# A helical minibinder against a bacterial DinB-like protein

The starting design is an 86-residue minibinder that lays its second helix across a largely helical surface of the target, a bacterial DinB-like domain-containing protein. Helix 3, the loop after it and helix 5 complete the binding face. All structures and binding effects described here come from computational prediction rather than from measurement.

Target sequence: MRELQQAGDDPWFLLKALSEAAGEVRRAFMGLDREALLRTGEGFDDAWCLLAIAVHLRDIEREMLGQFEAMLAFRDPAIPHVDMDTPPLHEGYLGEDEEEVLAEFHHLRQETSYLLWDISRREWERGGIHPYRGRITVLDLARDLYRHDLEHLWQVRRMADGLAKGRS

Starting binder sequence: MSSLRDQVEQILAGGATQLSLGRAFFQVRRQAKANGLSDEALRELLDNLDDPDRIFDILREFADDEDDREAIAELAALFREYNRRQ

Computed backbone of the complex, before any changes:
């Protein structure tokens, strides 16, 4: 168990990885017009469009930043379960501007990185209480965020590749 | 960048919740660290998070000016009230 997570146990490597992942997300959206962003995915992606993924990433980042801040300010605060695998429930996201959403995601990731680069090793072990997982640490939550980044980055790349092939 | 008072007021505009209070706390801590808060003093803060008066008294000494110091005192009162409700 410990050996499988050892690369993710180094907070400085994880922070670098988070920063790089956010950059890769932004790059993966480059050059896509609005029509492409609104096209529904296929197979396991059929509940998503690319715009929904961008909005989801921004919303999750905002929530996670708040959770990190709470865990660093309070003793073992309640950490609500965040549904990282469900697209936005309301079609209100269809009115959002993709460039503004992605810029906001990037800005929030910079704030998350700035926060976590500034904390001590002891603070990475501070906890919060998750309804299903019990006590989780700042490090655990940061690992969850990175896994989420990678999952959606691959999803975006897969969907964008499908669009490019369909366009040629 | 806006003043600490402006930042704290913006963060708390929607009300004093666990999330907004945590965010405001970290802005205060960031100013204190930029103004010389030591790692030892930070450790003392972290050991005493149940006592808002103690932690914010320490942080207030590192405020940029009196306006920020007053904002920190106001935030301490909100932390005390939030903790009392728990």
């Amino acid at each position: 168990m410990r050996e499988l997570q050892q690369a993710g146990d180094d907070p400085w490597f994880l922070l670098k990885a988070l920063s790089e992942a956010a950059g890769e997300v932004r790059r993966a959206f480059m050059g896509l017009d609005r029509e492409a962003l609104l096209r529904t995915g296929e197979g396991f992606d059929d509940a998503w469009c690319l715009l929904a993924i961008a909005v989801h990433l921004r919303d999750i980042e905002r929530e996670m930043l708040g959770q990190f801040e709470a865990m660093l300010a309070f003793r073992d605060p309640a950490i609500p379960h965040v549904d990282m695998d469900t697209p936005p429930l309301h079609e209100g996201y269809l009115g959002e501007d993709e460039e503004e959403v992605l810029a906001e995601f990037h800005h929030l990731r910079q704030e998350t990185s700035y926060l976590l680069w500034d904390i001590s090793r002891r603070e990475w072990e501070r906890g919060g209480i998750h309804p299903y997982r019990g006590r989780i640490t700042v490090l655990d939550l940061a690992r969850d965020l990175y896994r989420h980044d990678l999952e959606h980055l691959w999803q975006v790349r897969r969907m964008a590749d499908g669009l490019a092939k369909g366009r040629s | 960048m806006s003043s600490l008072r402006d930042q704290v007021e913006q963060i708390l505009a929607g009300g004093a919740t666990q999330l907004s209070l945590g965010r405001a706390f970290f802005q205060v801590r960031r100013q204190a660290k930029a103004n010389g808060l030591s790692d030892e003093a930070l450790r003392e803060l972290l050991d005493n998070l149940d006592d808002p008066d103690r932690i914010f008294d320490i942080l207030r000494e590192f405020a940029d000016d009196e306006d920020d110091r007053e904002a920190i005192a106001e935030l301490a009162a909100l932390f005390r009230e939030y903790n009392r409700r728990q």

Part of the site is nonpolar: binder residues Gln18, Leu21, Phe79 and Tyr82 gather around the target's Phe74, while Phe25 and Leu49 rest on its Ala73. Much of the remainder is charged. The binder's Arg29, Arg30, Lys33, Asp47 and Asp50 form salt bridges with the target's Glu123, Glu111, Asp118, Arg122 and Arg75, respectively.

## The target's Asp118 and Glu123

The first design combines the binder mutations Arg29Met and Leu49Phe, and the calculation disfavors it relative to the start. No reliable pose emerges, so the new contacts are unknown. Methionine cannot replace the salt bridge from Arg29 to target Glu123, and phenylalanine may be too bulky where Leu49 meets target Ala73. Either could be responsible, and neither is kept.

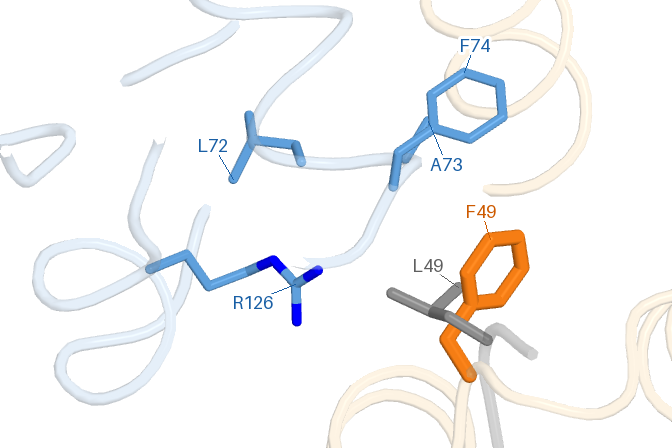
Leu49Phe, overlaid on the starting pose near target Leu72, Ala73, Phe74 and Arg126, with the old side chain in gray, the new one in orange and target residues in blue. Here and below, any dashes link polar atoms that lie close in one sampled model; the text follows the consensus of the predictions, so the two can differ.

Lys33Arg with Leu42Val comes out about level with the start, which remains the best design so far. Lys33 lies against target Asp118 and pairs with its charge, whereas the arginine only grazes it. The shorter valine gives up Leu42's faint contact with target Glu123, and binder Leu49 slips off target Ala73. These losses carry no evident cost, which the contacts alone do not explain.

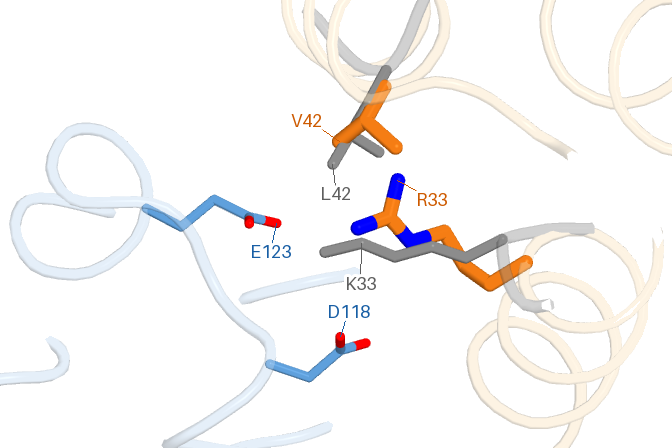
Lys33Arg and Leu42Val, with target Asp118 and Glu123.

## From the target's Gly66 to Phe74

Leu19Asn is favored by the calculation and gives a new best design so far. Both side chains sit against target Gly66, and elsewhere the salt bridge from binder Arg30 to target Glu111 disappears, so no added contact accounts for the gain. Glycine offers a leucine little to bury itself against, and a smaller, polar amide may be more comfortable over that stretch of backbone.

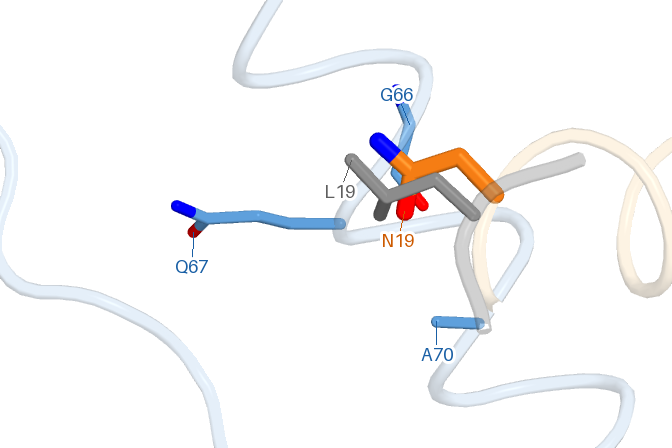
Leu19Asn beside target Gly66, Gln67 and Ala70.

The next design adds Tyr82Trp, which the calculation favors, so it is carried forward with Asn19. This helix 5 position leans on target Phe74 before and after the mutation, and nearby binder Phe79 gains a contact with target Ala73. The broader indole ring plausibly covers the phenylalanine more fully and helps settle helix 5 onto the nonpolar patch.

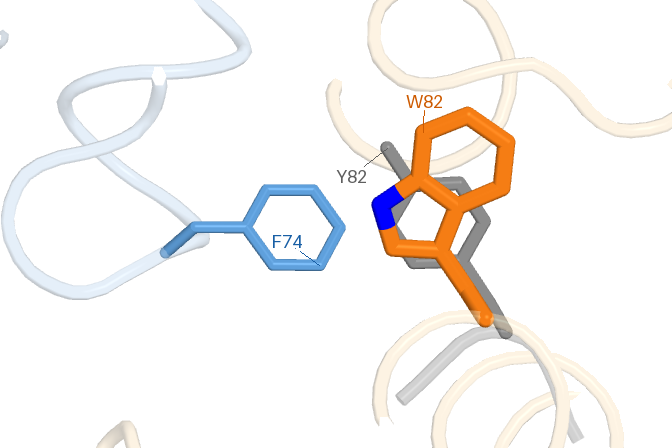
Tyr82Trp next to target Phe74.

## Along the binder's helix 2

Arg30Phe is strongly disfavored against the best design so far and is dropped. By this stage Arg30 only brushes target Tyr114, and the phenylalanine finds no lasting partner. Binder Lys33 also loses its packing against target Asp118, although binder Asp47 gains some against target Arg122. A hydrophobic ring left uncovered, together with a disturbed neighbor, may account for the penalty.

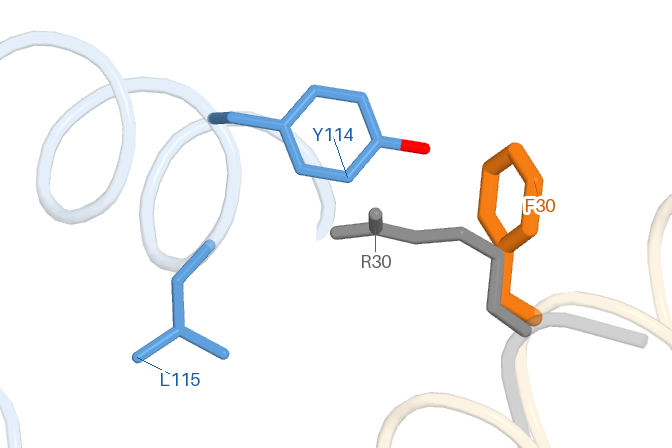
Arg30Phe, with target Tyr114 and Leu115.

A design carrying Gln18Tyr and Lys33Arg is heavily disfavored, and both mutations are discarded. Gln18 fits against target Ala70 and Phe74 and hydrogen-bonds to the backbone of Ala78. Tyrosine lies along the target's Phe74, Pro77 and Ala78, but without that bond or the Ala70 contact. Arg33 retains the salt bridge to target Asp118 while losing the lysine's packing and backbone hydrogen bond there. This design cannot separate the two effects.

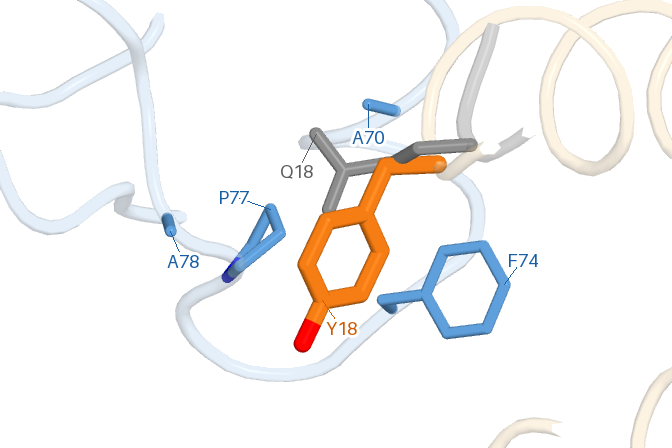
Gln18Tyr among target Ala70, Phe74, Pro77 and Ala78.

With Gln18Tyr alone, the calculation again strongly disfavors the design, so glutamine stays. The pose is too uncertain to assign contacts to the ring, but the mutation is evidently enough to do the damage without Lys33Arg. A likely reason is that the slim, flexible glutamine can place its amide at the backbone of target Ala78, in a geometry that a rigid phenol cannot copy.

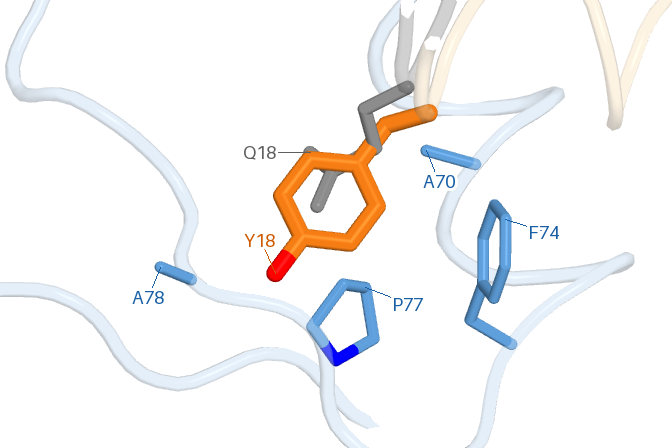
Gln18Tyr as a single mutation, with target Ala70, Phe74, Pro77 and Ala78.

Asn19Thr and Arg23Lys together are disfavored and are not retained. Where Asn19 sits against target Gly66, threonine only skims Gly66 and Glu69. Arg23 bridges to both Glu69 and Glu111 of the target, while lysine keeps just the packing and salt bridge with Glu69. Binder Phe79 also leaves target Ala73. Arginine's broad guanidinium group seems better suited to spanning the carboxylates, though the threonine may share the blame.

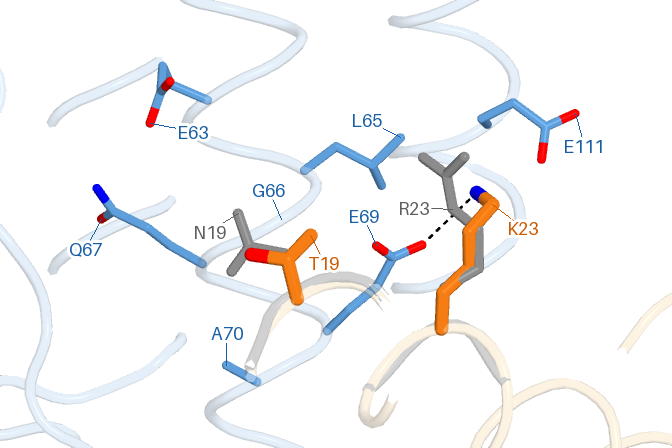
Arg23Lys and Asn19Thr, with target residues including Gly66, Glu69 and Glu111.

## The binder's helix 3 and the target's Arg122

Leu46Trp is disfavored by a wide margin, leaving the best design so far unchanged. Leucine rests against target Glu123, and tryptophan extends that contact to Arg122 and Arg126. The wider footprint does not explain the outcome. Perhaps the large ring crowds these charged side chains or screens them from water without offering a compensating charge.

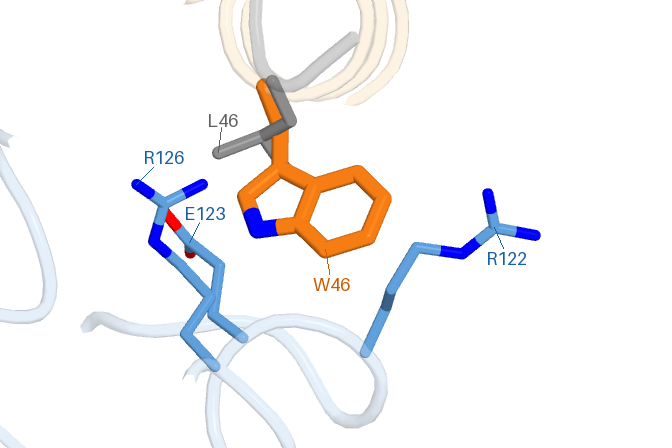
Leu46Trp beside target Arg122, Glu123 and Arg126.

For Arg43Glu the calculation is favorable, and the mutation joins Asn19 and Trp82 in the best design so far. The original arginine holds a positive charge close to target Arg122, whereas glutamate forms a salt bridge with it. The natural reading is that reversing the charge both removes a repulsion and adds an attraction.

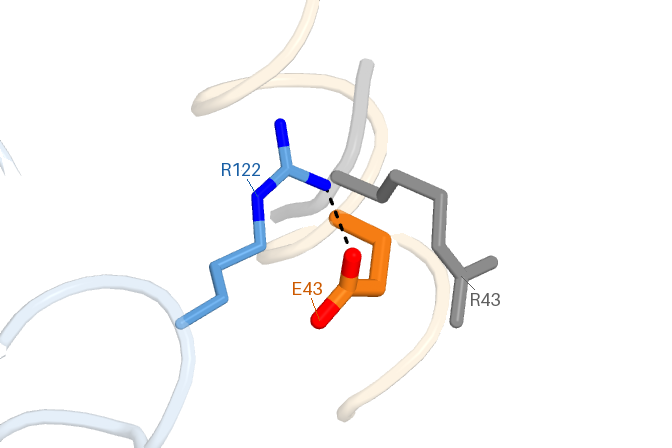
Arg43Glu and target Arg122.

## Around the target's Leu72, Tyr114 and Leu115

Pairing Phe26Met with Ala41Glu gives a design that the calculation favors, and both are carried forward. Phe26 contacts target Leu72, Leu115 and Ile119; the more flexible methionine keeps the leucines and exchanges Ile119 for Glu69. Position 41, in helix 3, has no persistent contact with the target in either form. Elsewhere the intermittent salt bridge from binder Arg23 to target Glu111 returns, while binder Leu49 and Phe79 lose touch with target Arg126 and Ala73, respectively. The gain could reflect the fit of helix 2, an indirect effect of the added negative charge, or both.

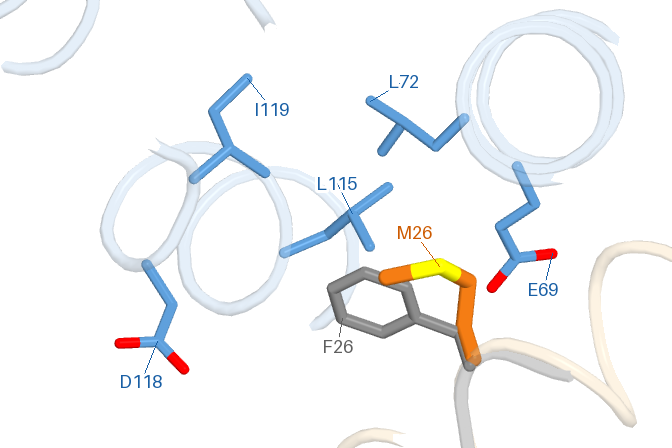
Phe26Met among target Glu69, Leu72, Leu115, Asp118 and Ile119.

Arg30Asn makes no appreciable difference to the calculation, and arginine is retained. Its packing against target Tyr114 dwindles to a light touch with asparagine. Meanwhile binder Phe25 reaches target Leu72, and binder Arg29 and Lys33 hydrogen-bond to the backbone of target Asp118, which may compensate. Since arginine is dispensable here, the earlier Arg30Phe penalty probably owes more to the ring than to the lost charge, although the two designs have different backgrounds.

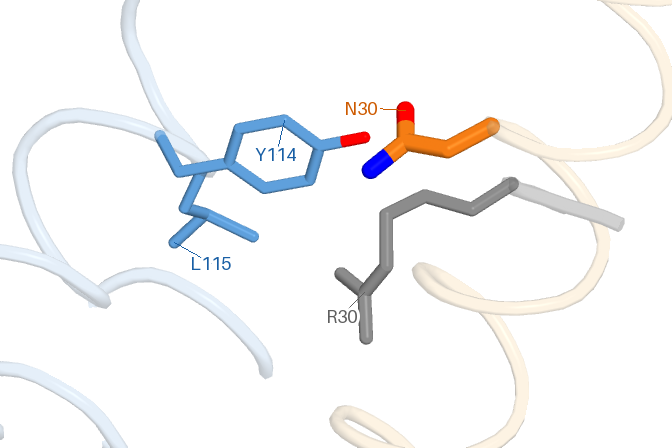
Arg30Asn, with target Tyr114 and Leu115.

## Side-chain packing on the binder's helices 2 and 3

The design with Leu21Ile and Leu46Ile is neither favored nor disfavored, so the leucines stay. Ile21 still meets target Phe74, and Ile46 lies against target Arg122 and Glu123, as Leu46 now does. Binder Lys33 gains a hydrogen bond to the backbone of target Asp118, and binder Phe79 returns to target Ala73. These positions appear to tolerate different branching at the same size, at least when changed together.

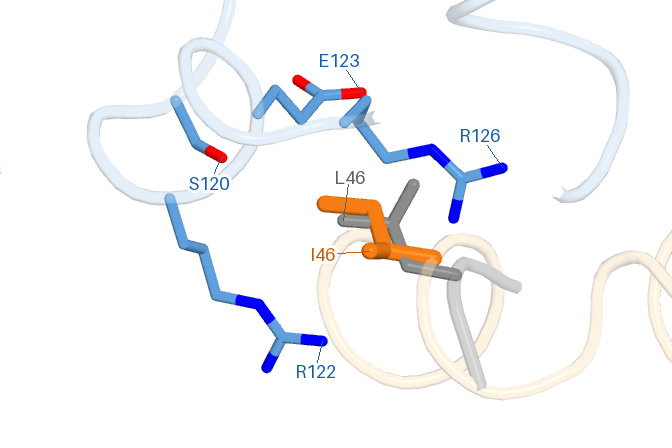
Leu46Ile near target Ser120, Arg122, Glu123 and Arg126.

Met26Ala leaves the outcome essentially unchanged and is not adopted. Alanine keeps the contact with target Glu69 but no longer reaches Leu72 or Leu115. Elsewhere binder Arg29 gains a salt bridge to target Asp118, and binder Leu49 and Phe79 settle against target Arg126 and Ala73, respectively. Those adjustments may offset the loss, or the methionine's packing may simply contribute little.

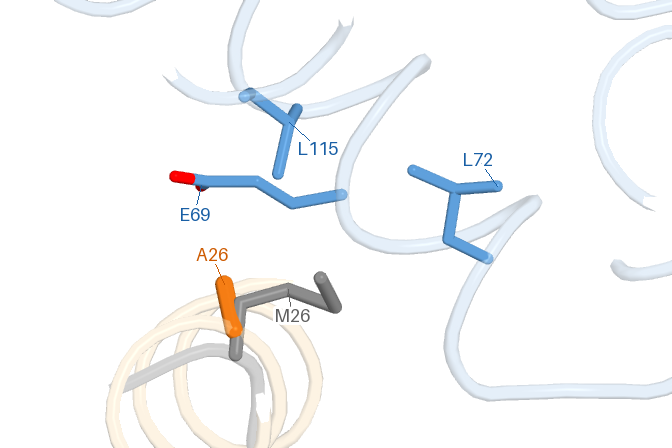
Met26Ala, with target Glu69, Leu72 and Leu115.

Gln18Tyr, now made in the background that includes Met26, Glu41 and Glu43, is disfavored by the calculation and set aside. The ring again lies along target Phe74, Pro77 and Ala78, giving up glutamine's contact with Ala70 and its hydrogen bond to the Ala78 backbone. Every design containing Tyr18 fares worse than its parent, which supports the inference that aromatic packing is a poor substitute for those interactions.

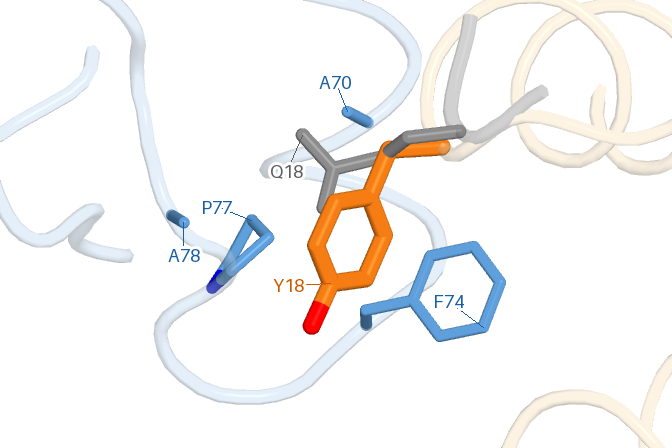
Gln18Tyr beside target Ala70, Phe74, Pro77 and Ala78.

## The interface as a whole

The best design overall carries Leu19Asn, Phe26Met, Ala41Glu, Arg43Glu and Tyr82Trp. The calculation strongly favors it over the start, and its interface is predicted with confidence.

Final binder sequence: MSSLRDQVEQILAGGATQNSLGRAFMQVRRQAKANGLSDEELEELLDNLDDPDRIFDILREFADDEDDREAIAELAALFREWNRRQ

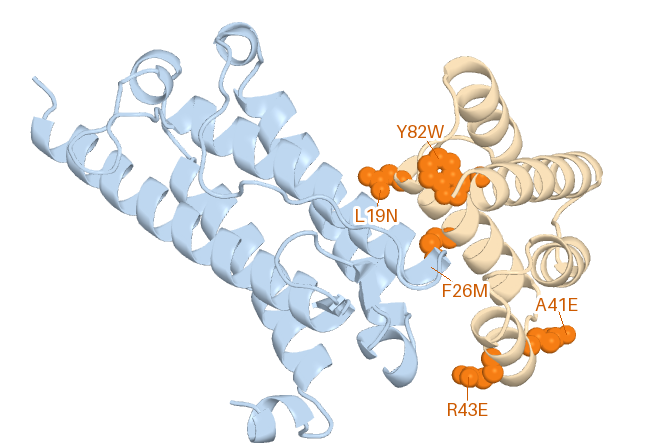
The whole final complex, with the target in pale blue, the binder in pale orange and the side chains that differ from the start as orange spheres.

The predictions favor a binder that encloses the target's Ala73 and Phe74 with nonpolar side chains: aliphatic ones at binder positions 21 and 49, and aromatic ones at 25, 79 and 82. Tryptophan is preferred to tyrosine at 82, while the roles of 25 and 79 rest on modelled contacts alone. Beside this patch they favor amides, with binder Gln18 bonding to the backbone of target Ala78 and binder Asn19 lying over target Gly66.

Across the charged surface, the preferred design is complementary. Its Arg23, Arg29 and Lys33 face the target's acidic Glu69, Glu111, Glu123 and Asp118. Its Glu43 and Asp47 pair with target Arg122, and its Asp50 with target Arg75. Binder position 46 suits a medium-sized aliphatic residue, whereas 26 and 30 tolerate shortening to alanine and asparagine, respectively.

The predictions argue against a positive charge at binder position 43, and against tyrosine at 18, phenylalanine at 30 or tryptophan at 46, even where the ring reaches more of the target.